# Changing a minibinder against an SGNH/GDSL hydrolase

The binder covered a broad surface of its target, an SGNH/GDSL hydrolase family protein from Bacilli: stretches of β-strand, the loops that follow them, and neighboring helices rich in hydrophobic side chains. The 74-residue minibinder paired its first and second strands with the target's strands and laid its helix against the target's C-terminal region.

Target sequence: MEALQTKLQLKHKIYNRGIRAMTTADELAHMDTLIFELQPSILFLQIGANDMSFNLPEETMMHNYDQIMTLIANKLPNTQVYIMAYYPINTVADFNPTDDPHPNVAQHRTNAMTMAANIKVKALATKHNFDFIDLNAGLTDTAGNLKKTLTFDGLHPLPAGYDIIFNNMLPYLK

Starting binder sequence: MIEILLLDPSIDYDANTEVDLYYDEEKNIASMYLVDEDGEEHLIKEIKVPLEEAYLEAVKYALYGGFEDSIYSI

The predicted pose of the binder on its target:
């Protein structure tokens, strides 16, 4: 056992605080435990997709996101913050093999609405001097929808979809 | 030293995952551990890659850390 070999090791902590079905209101209510206790050097944040899926008012979503960003700017002044564009979705492909049209969990959310929301989120990120990043290159078909092969329900990326997203993330991990 | 926080609720599971990455700069060897509820480290893998690629592997594992608990599991 060579104690000298451990002498040059660098320890890094990588946290995933993704929680199913979380909205901007849920995020805002729990930021201390989710984010501020950790004091990360780099934060990758995407929130609001579930607000749209649950048909919650966009104005409320954007107001909450503005408050979230305000708190981040105040409490994490030394953190590199990346605000992520929402992933594309696919509400046009059939993911249910039966004749009964499958209810898409996000029946209230379209790809066009999701992409339009990115414009508003980018404006908020700019207002707070955060970087807005788009990791979606390679995720879409020629119509601009999330590729059917990268999702099981049109909303959630499969591991193959996340492999694409991670490869696009590499420049921001330096 | 570097702590990366991913907050992406587009996932279909509760992640709440920590990956500890130890990196040997002389050998370019990354040792990656999944941290359990009791704070105990469990070795995932060791790989010889540049540090940036080690971060990417750790991020990938932190996102997939609930892999066995997810409907995404294949």
């Amino acid at each position: 056992m060579e104690a000298l070999q451990t002498k040059l090791q660098l320890k890094h902590k990588i946290y995933n605080r993704g929680i199913r079905a979380m909205t901007t209101a849920d995020e805002l209510a729990h930021m201390d435990t989710l984010i501020f206790e950790l004091q990360p050097s780099i934060l990758f944040l995407q929130i609001g997709a579930n607000d749209m899926s649950f048909n919650l008012p966009e104005e409320t979503m954007m107001h909450n996101y503005d408050q979230i960003m305000t708190l981040i700017a105040n409490k994490l002044p030394n953190t590199q913050v990346y605000i992520m564009a929402y992933y594309p979705i696919n509400t046009v492909a059939d993911f249910n093999p039966t004749d009964d049209p499958h209810p898409n969990v996000a029946q209230h959310r379209t790809n066009a609405m999701t992409m339009a929301a990115n414009i508003k989120v980018k404006a908020l990120a700019t207002k707070h001097n955060f970087d807005f990043i788009d990791l979606n290159a390679g995720l879409t078909d020629t119509a601009g929808n999330l590729k059917k092969t990268l999702t099981f329900d049109g909303l959630h990326p499969l591991p193959a979809g996340y492999d694409i997203i991670f490869n696009n993330m590499l420049p921001y991990l330096k | 030293m570097i702590e990366i926080l991913l907050l992406d609720p587009s996932i279909d599971y509760d992640a709440n995952t920590e990956v500890d990455l130890y990196y040997d700069e002389e050998k370019n060897i990354a040792s990656m551990y999944l941290v359990d509820e009791d704070g105990e480290e469990h070795l995932i893998k060791e790989i010889k890659v540049p540090l940036e690629e080690a971060y990417l592997e750790a991020v990938k594992y932190a996102l997939y850390g609930g892999f066995e608990d997810s409907i995404y599991s294949i």

Every structure and binding outcome here was computed by prediction, and none was measured. Each mutant was built from and compared with the best design up to that point, called the parent. All changes were in the binder.

## 1. E52Y

E52, on the binder's helix, rested against target L170 and K174. The E52Y mutant's predicted affinity stayed about level with the parent's. The tyrosine kept the L170 contact but not the one with K174, so the larger ring apparently found nothing more to hold. The parent was retained.

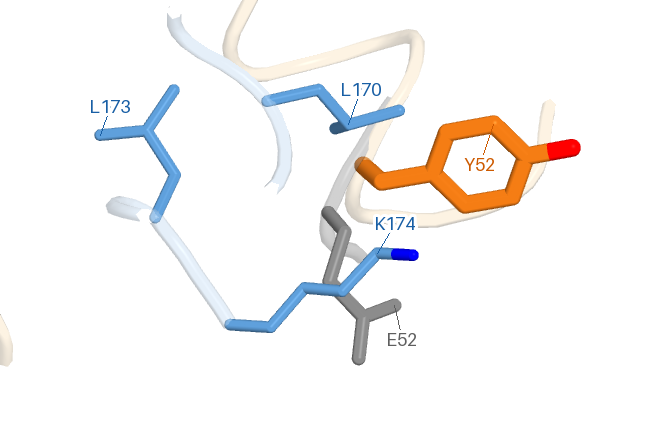
E52Y, with the old side chain in gray, the new one in orange, and target L170, L173 and K174 in blue. In every panel, a dashed line is a polar contact in that particular model; some don't hold up in repeat predictions, and the text doesn't count them.

## 2. A62E

Farther along the helix, A62 hydrogen-bonded through its backbone to target N16. The A62E change seemed to hurt predicted binding and was dropped.

The glutamate lay against N16 without that bond, while binder L56 lost touch with target L170 and L173, and binder Y64 with target F166. A charged group near the hydrophobic target I14 may have been hard to accommodate, unsettling the helix.

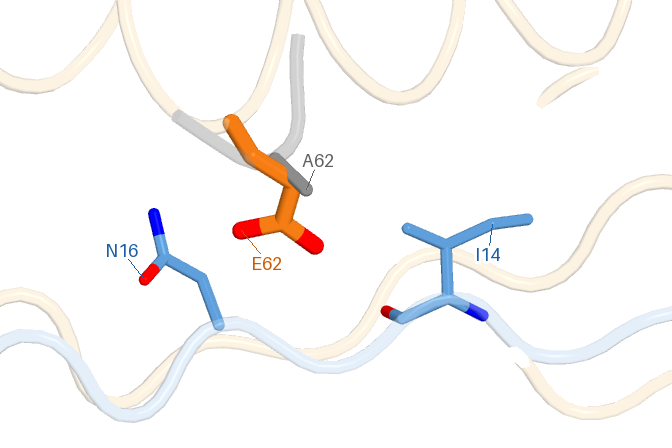
A62E beside target I14 and N16.

## 3. A62I/F67L

This mutant replaced A62, with its backbone bond to target N16, and the helix residue F67, which only grazed target P159. With both changes made, the binder was predicted to grip about as tightly as the parent.

I62 contacted target I14 and N16, and L67 reached target Y162, but binder S10, D12 and A15 lost contacts. Gains and losses may have cancelled. Position 62 seemed to accept hydrophobic bulk more readily than charge, although F67L clouded that comparison. Neither change was kept.

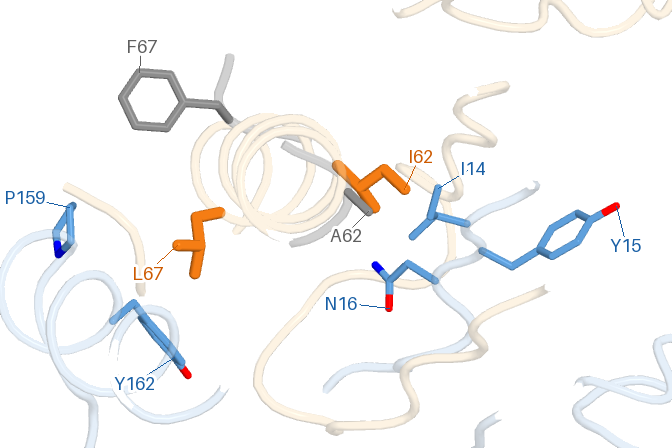
A62I/F67L with target I14, Y15, N16, P159 and Y162.

## 4. D20W/E52Q

D20, on the binder's second strand, formed salt bridges with target K11 and K13, and E52 touched target L170 and K174. With D20W/E52Q, binding was expected to be far poorer, and the pair was discarded.

The mutant could not be placed reliably on the target, leaving no new contacts to read. D20W was the likelier culprit, since it put a bulky, uncharged ring beside the lysines and position 52 had already tolerated tyrosine. Neither change was tested alone, however.

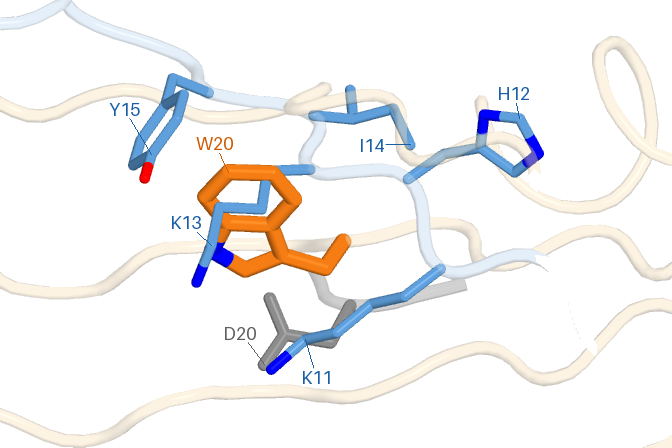
D20W, with the mutant laid onto the parent's pose, near target K11, H12, K13, I14 and Y15.

## 5. Y22F/Y55R

Y22, on the second strand, hydrogen-bonded to target K11. Y55, on the helix, hydrogen-bonded to target H12 and leaned on both H12 and L173. For Y22F/Y55R, the computed binding verdict was neutral, and the parent stayed.

F22 still touched K11, while R55 left H12 and bonded to the backbone of target L173 and K174. Either the tyrosine hydroxyls contributed little or the arginine made up for them.

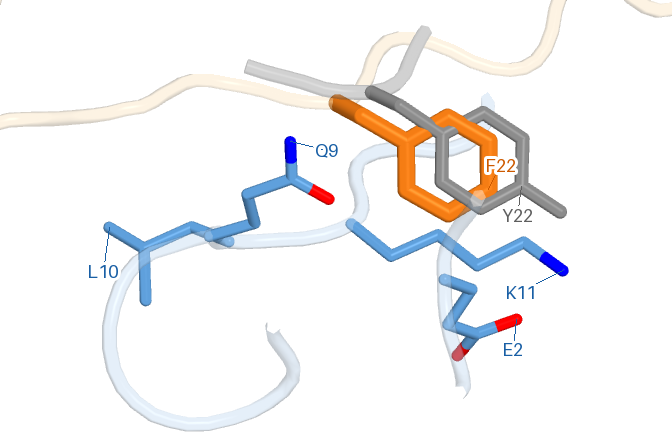
Y22F near target E2, Q9, L10 and K11.

## 6. E3D/E52V

E3, on the first strand, lay against target K13 and paired its backbone with target S41 and I42. E52 contacted target L170 and K174. The E3D/E52V mutant's modelled affinity was probably level with the parent's, and it was set aside.

D3 preserved the strand pairing and added a hydrogen bond to the K13 backbone, and V52 still touched L170. A shorter acid evidently sufficed at position 3, while position 52 again looked permissive.

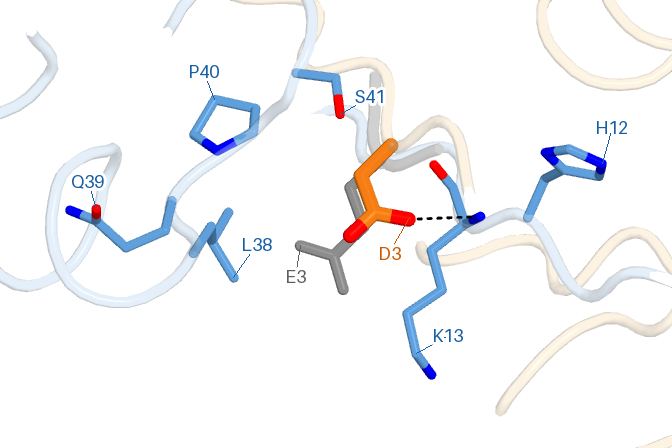
E3D among target H12, K13, L38, Q39, P40 and S41.

## 7. L7Q

L7, on the first strand, nestled among target R17, E27, I35 and L45, with backbone bonds to target F44 and Q46. The L7Q change seemed to do nothing to predicted binding and was not kept.

The glutamine held the backbone pairing, lost I35, and hydrogen-bonded to E27 and the R17 backbone. In this partly polar site, the new bonds plausibly offset the lost hydrophobic contact and the cost of taking an amide out of water.

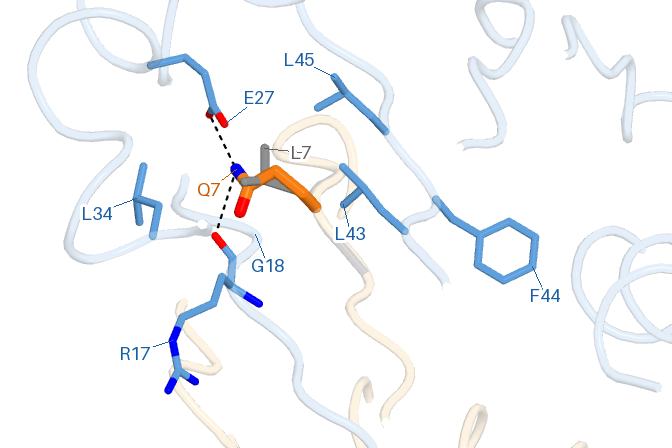
L7Q surrounded by target R17, E27, L34, F44 and L45.

## 8. L63P

L63, on the helix, sat against the aromatic rings of target Y162 and F166. Once L63P was made, the binder was predicted to grip far more loosely than the parent, and the change was rejected.

No trustworthy model of the complex emerged. Proline lacks the backbone NH that a helix needs for hydrogen bonding, so it probably distorted the helix as well as removing leucine's hydrophobic contact.

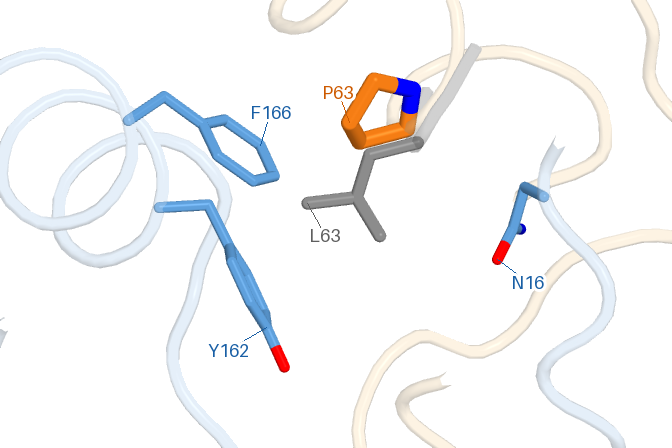
L63P next to target N16, Y162 and F166.

## 9. Y55V

Here Y55, which hydrogen-bonded to target H12 and touched target L173, was changed alone. With Y55V, binding was predicted to be better, and this mutant became the parent.

Valine stayed against H12 without the hydrogen bond. Binder V59 and A62 gained contact with target I14, although binder D20 lost its salt bridge to target K11. A compact side chain may have let the helix settle closer to the target's strand, which the long arginine tried earlier would not have allowed.

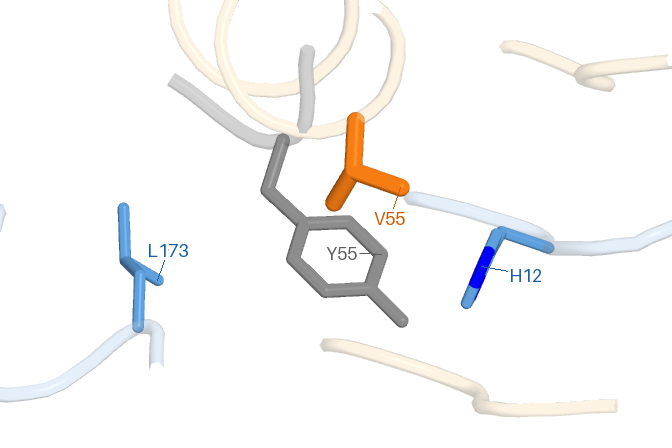
Y55V with target H12 and L173.

## 10. L56M

L56, on the helix, covered a hydrophobic patch formed by target F166, L170 and L173. For L56M, the predicted effect on binding was neutral, so leucine stayed.

Methionine only brushed target F166 and N167, and binder Y64 traded its hydrogen bond to target D163 for one to the backbone of target P159. The contacts did not explain why the looser packing cost so little.

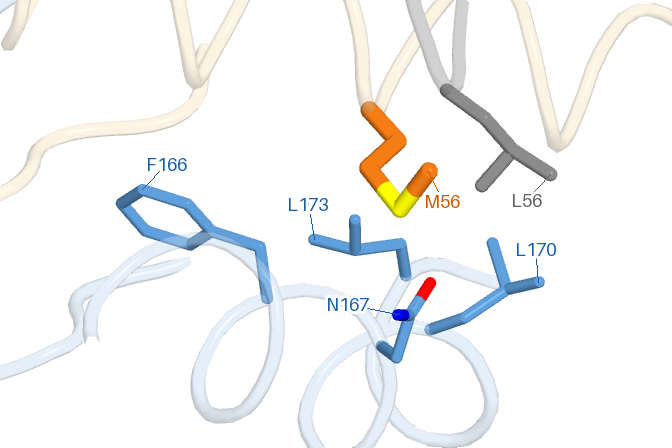
L56M facing target F166, N167, L170 and L173.

## 11. P9G/V19I

P9, in the loop after the first strand, touched target I47 and made a backbone hydrogen bond to target N50. V19, on the second strand, paired with the backbone of target I14. The P9G/V19I mutant's predicted affinity rose far above the parent's, and both changes were carried forward.

G9 kept the N50 bond and added a backbone bond to target Q46, while I19 paired as valine had. Binder D8 also gained contact with target Y162, and binder I11 with target G18. Replacing proline frees a backbone NH, which could have extended the strand pairing, but the two changes were never separated and neither can take sole credit.

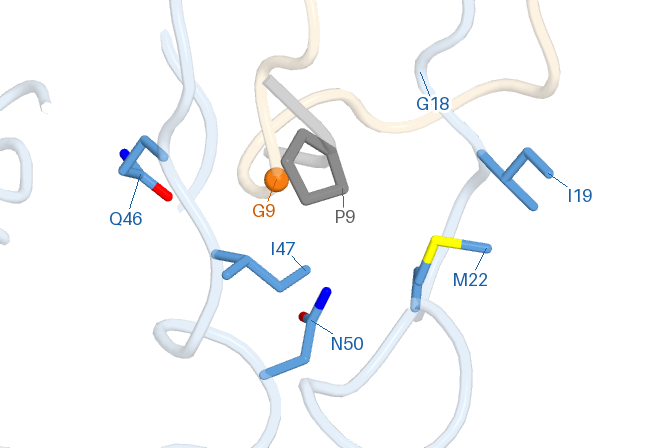
P9G amid target G18, I19, M22, Q46, I47 and N50.

## 12. Y13F

The binder's loop residue Y13 made a backbone-to-backbone bond with target R20. The Y13F change appeared to leave computed binding where it was, and it was not adopted.

F13 merely skimmed the target around R20, but binder D12 picked up a backbone hydrogen bond to that arginine. The loop seemed to exchange one attachment for another, with little need for the hydroxyl.

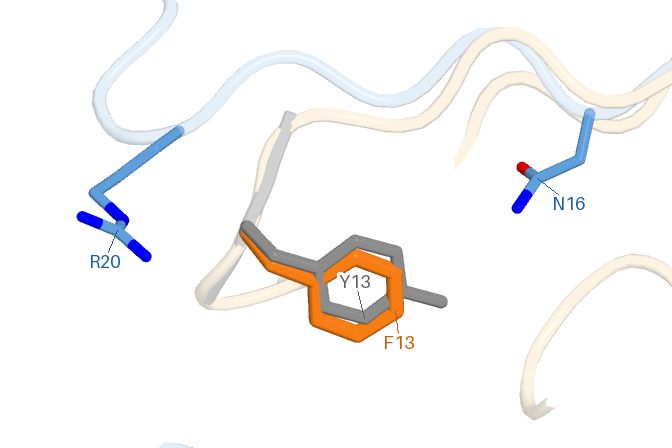
Y13F near target N16 and R20.

## 13. E25V/K60E

In this parent, the loop residue E25 formed a salt bridge with target K11. K60, on the helix, formed one with target D163 and lay against target F166. With E25V/K60E in place, the binder was expected to hold the target more loosely, so the parent stood.

V25 had only a glancing contact with target T6. E60 still touched F166 but put a negative charge close to D163. Turning attraction into repulsion was a likely cause, though this mutant could not exclude a cost from the lost K11 bridge.

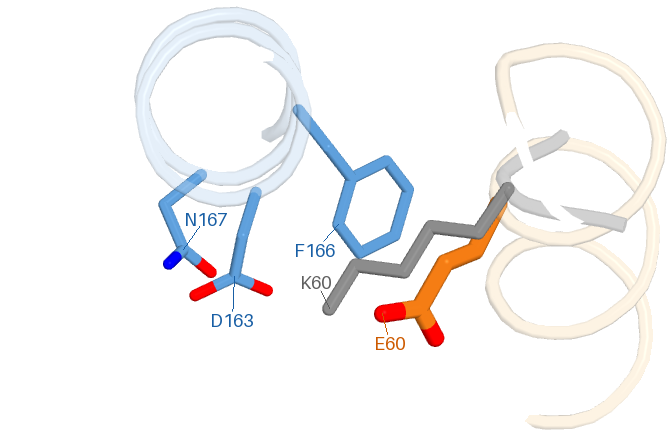
K60E beside target D163, F166 and N167.

## 14. G9V

Binder G9 bonded through its backbone to target Q46 and N50. With G9V, predicted binding was comparable to the parent's, and glycine was retained.

V9 lay in different surroundings, touching target M84 and making a backbone bond to target Y87. Binder D8 gave up its hydrogen bonds to target Y87 and Y162 and paired with target R17 instead. The β-branched valine may have fitted the original site poorly, pushing this segment into another, similarly favorable arrangement.

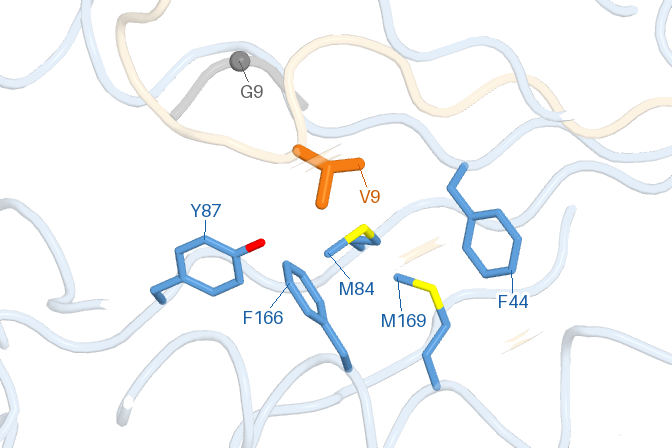
G9V, with the parent laid onto the new pose, near target F44, M84, Y87, F166 and M169.

## 15. E26F

E26, in the loop after the second strand, formed a salt bridge with target K7. The modelled binding verdict on E26F was neutral, and the change was left behind.

The phenylalanine scarcely reached target L4. Losing the bridge without penalty suggested that this peripheral charge pair contributed little, as is common for salt bridges exposed to water.

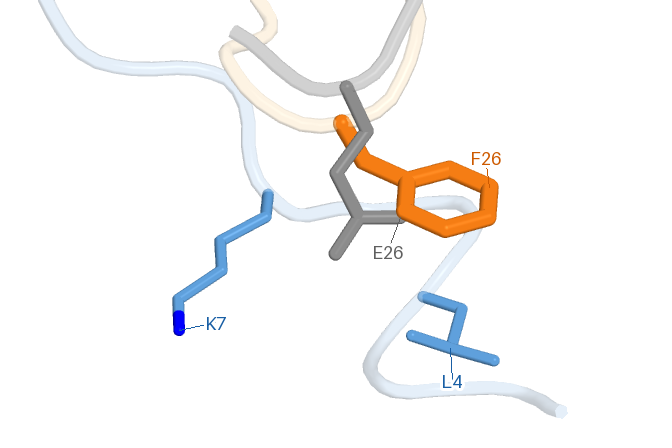
E26F with target L4 and K7.

## 16. G9H

G9, with its backbone bonds to target Q46 and N50, was next replaced by histidine. The G9H mutant's predicted affinity rose above the parent's, making it the new parent.

H9 kept those backbone bonds and fitted its ring against target G18, I19, M22 and I47. It also hydrogen-bonded to target E27 and the backbone of target I19, while binder S10 lost its bond to Q46. Histidine apparently offered what proline, glycine and valine had not: the Q46 pairing together with a side chain that filled the adjacent pocket and satisfied its polar groups.

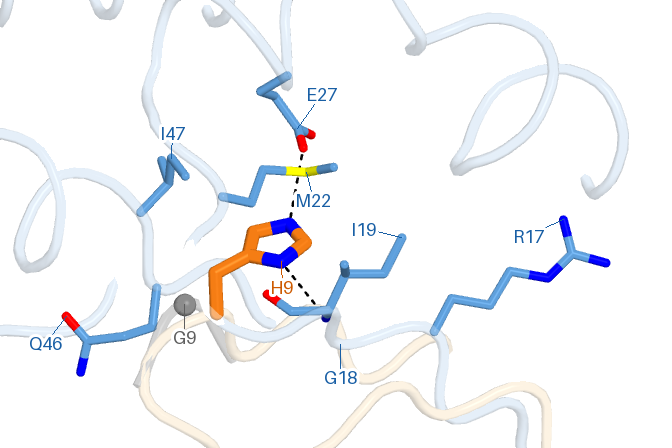
G9H among target R17, G18, I19, M22, E27, Q46 and I47.

## 17. E25N

Binder E25 lay against target K11 and formed a salt bridge with it. Once E25N was made, the binder was predicted to grip about as tightly as the parent, which was kept.

The asparagine made only faint contact with target Q9 and K11. The bridge therefore looked dispensable, which pointed to K60E as the more probable source of the loss in mutant 13.

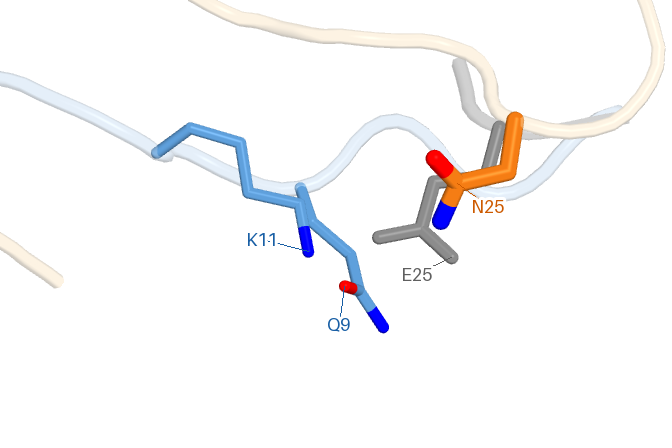
E25N near target Q9 and K11.

## 18. E3L

Binder E3 rested on target K13 and paired with the backbone of target S41 and I42. With E3L, binding was predicted to be poorer, and the change was dropped.

The binder shifted on the target. L3 paired with target K13 and Y15 and contacted target I14, I42 and F44, the role binder I4 had held. Because neighboring side chains on a strand point in opposite directions, a polar residue at position 3 may have helped set the register. Aspartate had preserved it, whereas leucine seemed to invite a slip into the hydrophobic site.

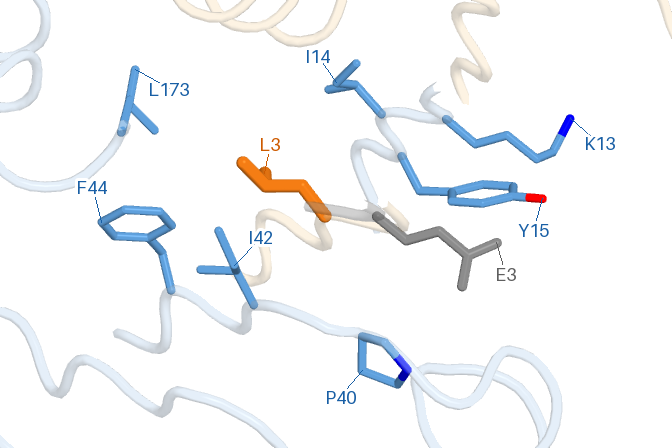
E3L with target K13, I14, Y15, P40, I42 and F44.

## The final design and what the target wants

The best design overall was mutant 16, which differed from the start by P9H/V19I/Y55V and was predicted to bind far better than the starting binder.

Final binder sequence: MIEILLLDHSIDYDANTEIDLYYDEEKNIASMYLVDEDGEEHLIKEIKVPLEEAVLEAVKYALYGGFEDSIYSI

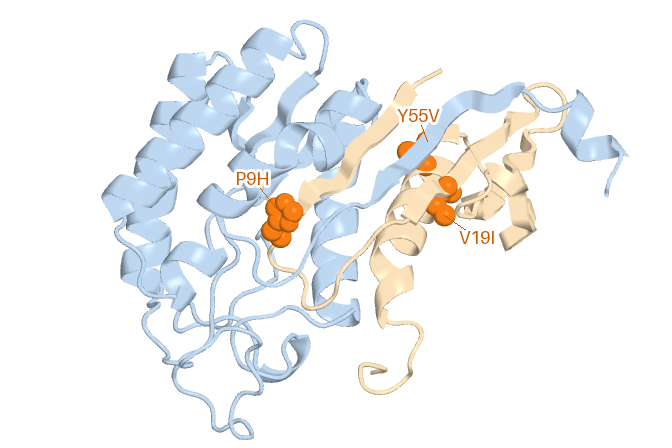
The whole final complex, with the target in pale blue, the binder in pale orange, and the side chains of P9H/V19I/Y55V as orange spheres.

The predictions favored an interface built on strand pairing. The binder's first strand ran between the target strands around K13–R17 and S41–Q46, with hydrophobic side chains at binder positions 2, 4, 5 and 6 and an acidic one at position 3. Position 7 accepted leucine or glutamine. Position 9 did best with histidine, which combined backbone pairing, packing and a hydrogen bond to target E27. On the second strand, binder D20 faced target K13, and binder I19 paired with target I14, although isoleucine's own benefit remained unresolved.

On the binder's helix, the predictions favored a compact valine at 55, hydrophobic V59 and L63 against the patch around target F166, an uncharged residue at 62, and lysine at 60 opposite target D163. Binder positions 13, 25, 26, 52 and 56 each accepted a substitution with no clear gain or loss.

The changes to avoid, by these predictions, were proline within the helix, glutamate at 62 and leucine at 3. An acid at 60 and a bulky aromatic at 20 probably belonged with them, though each was seen only alongside another change.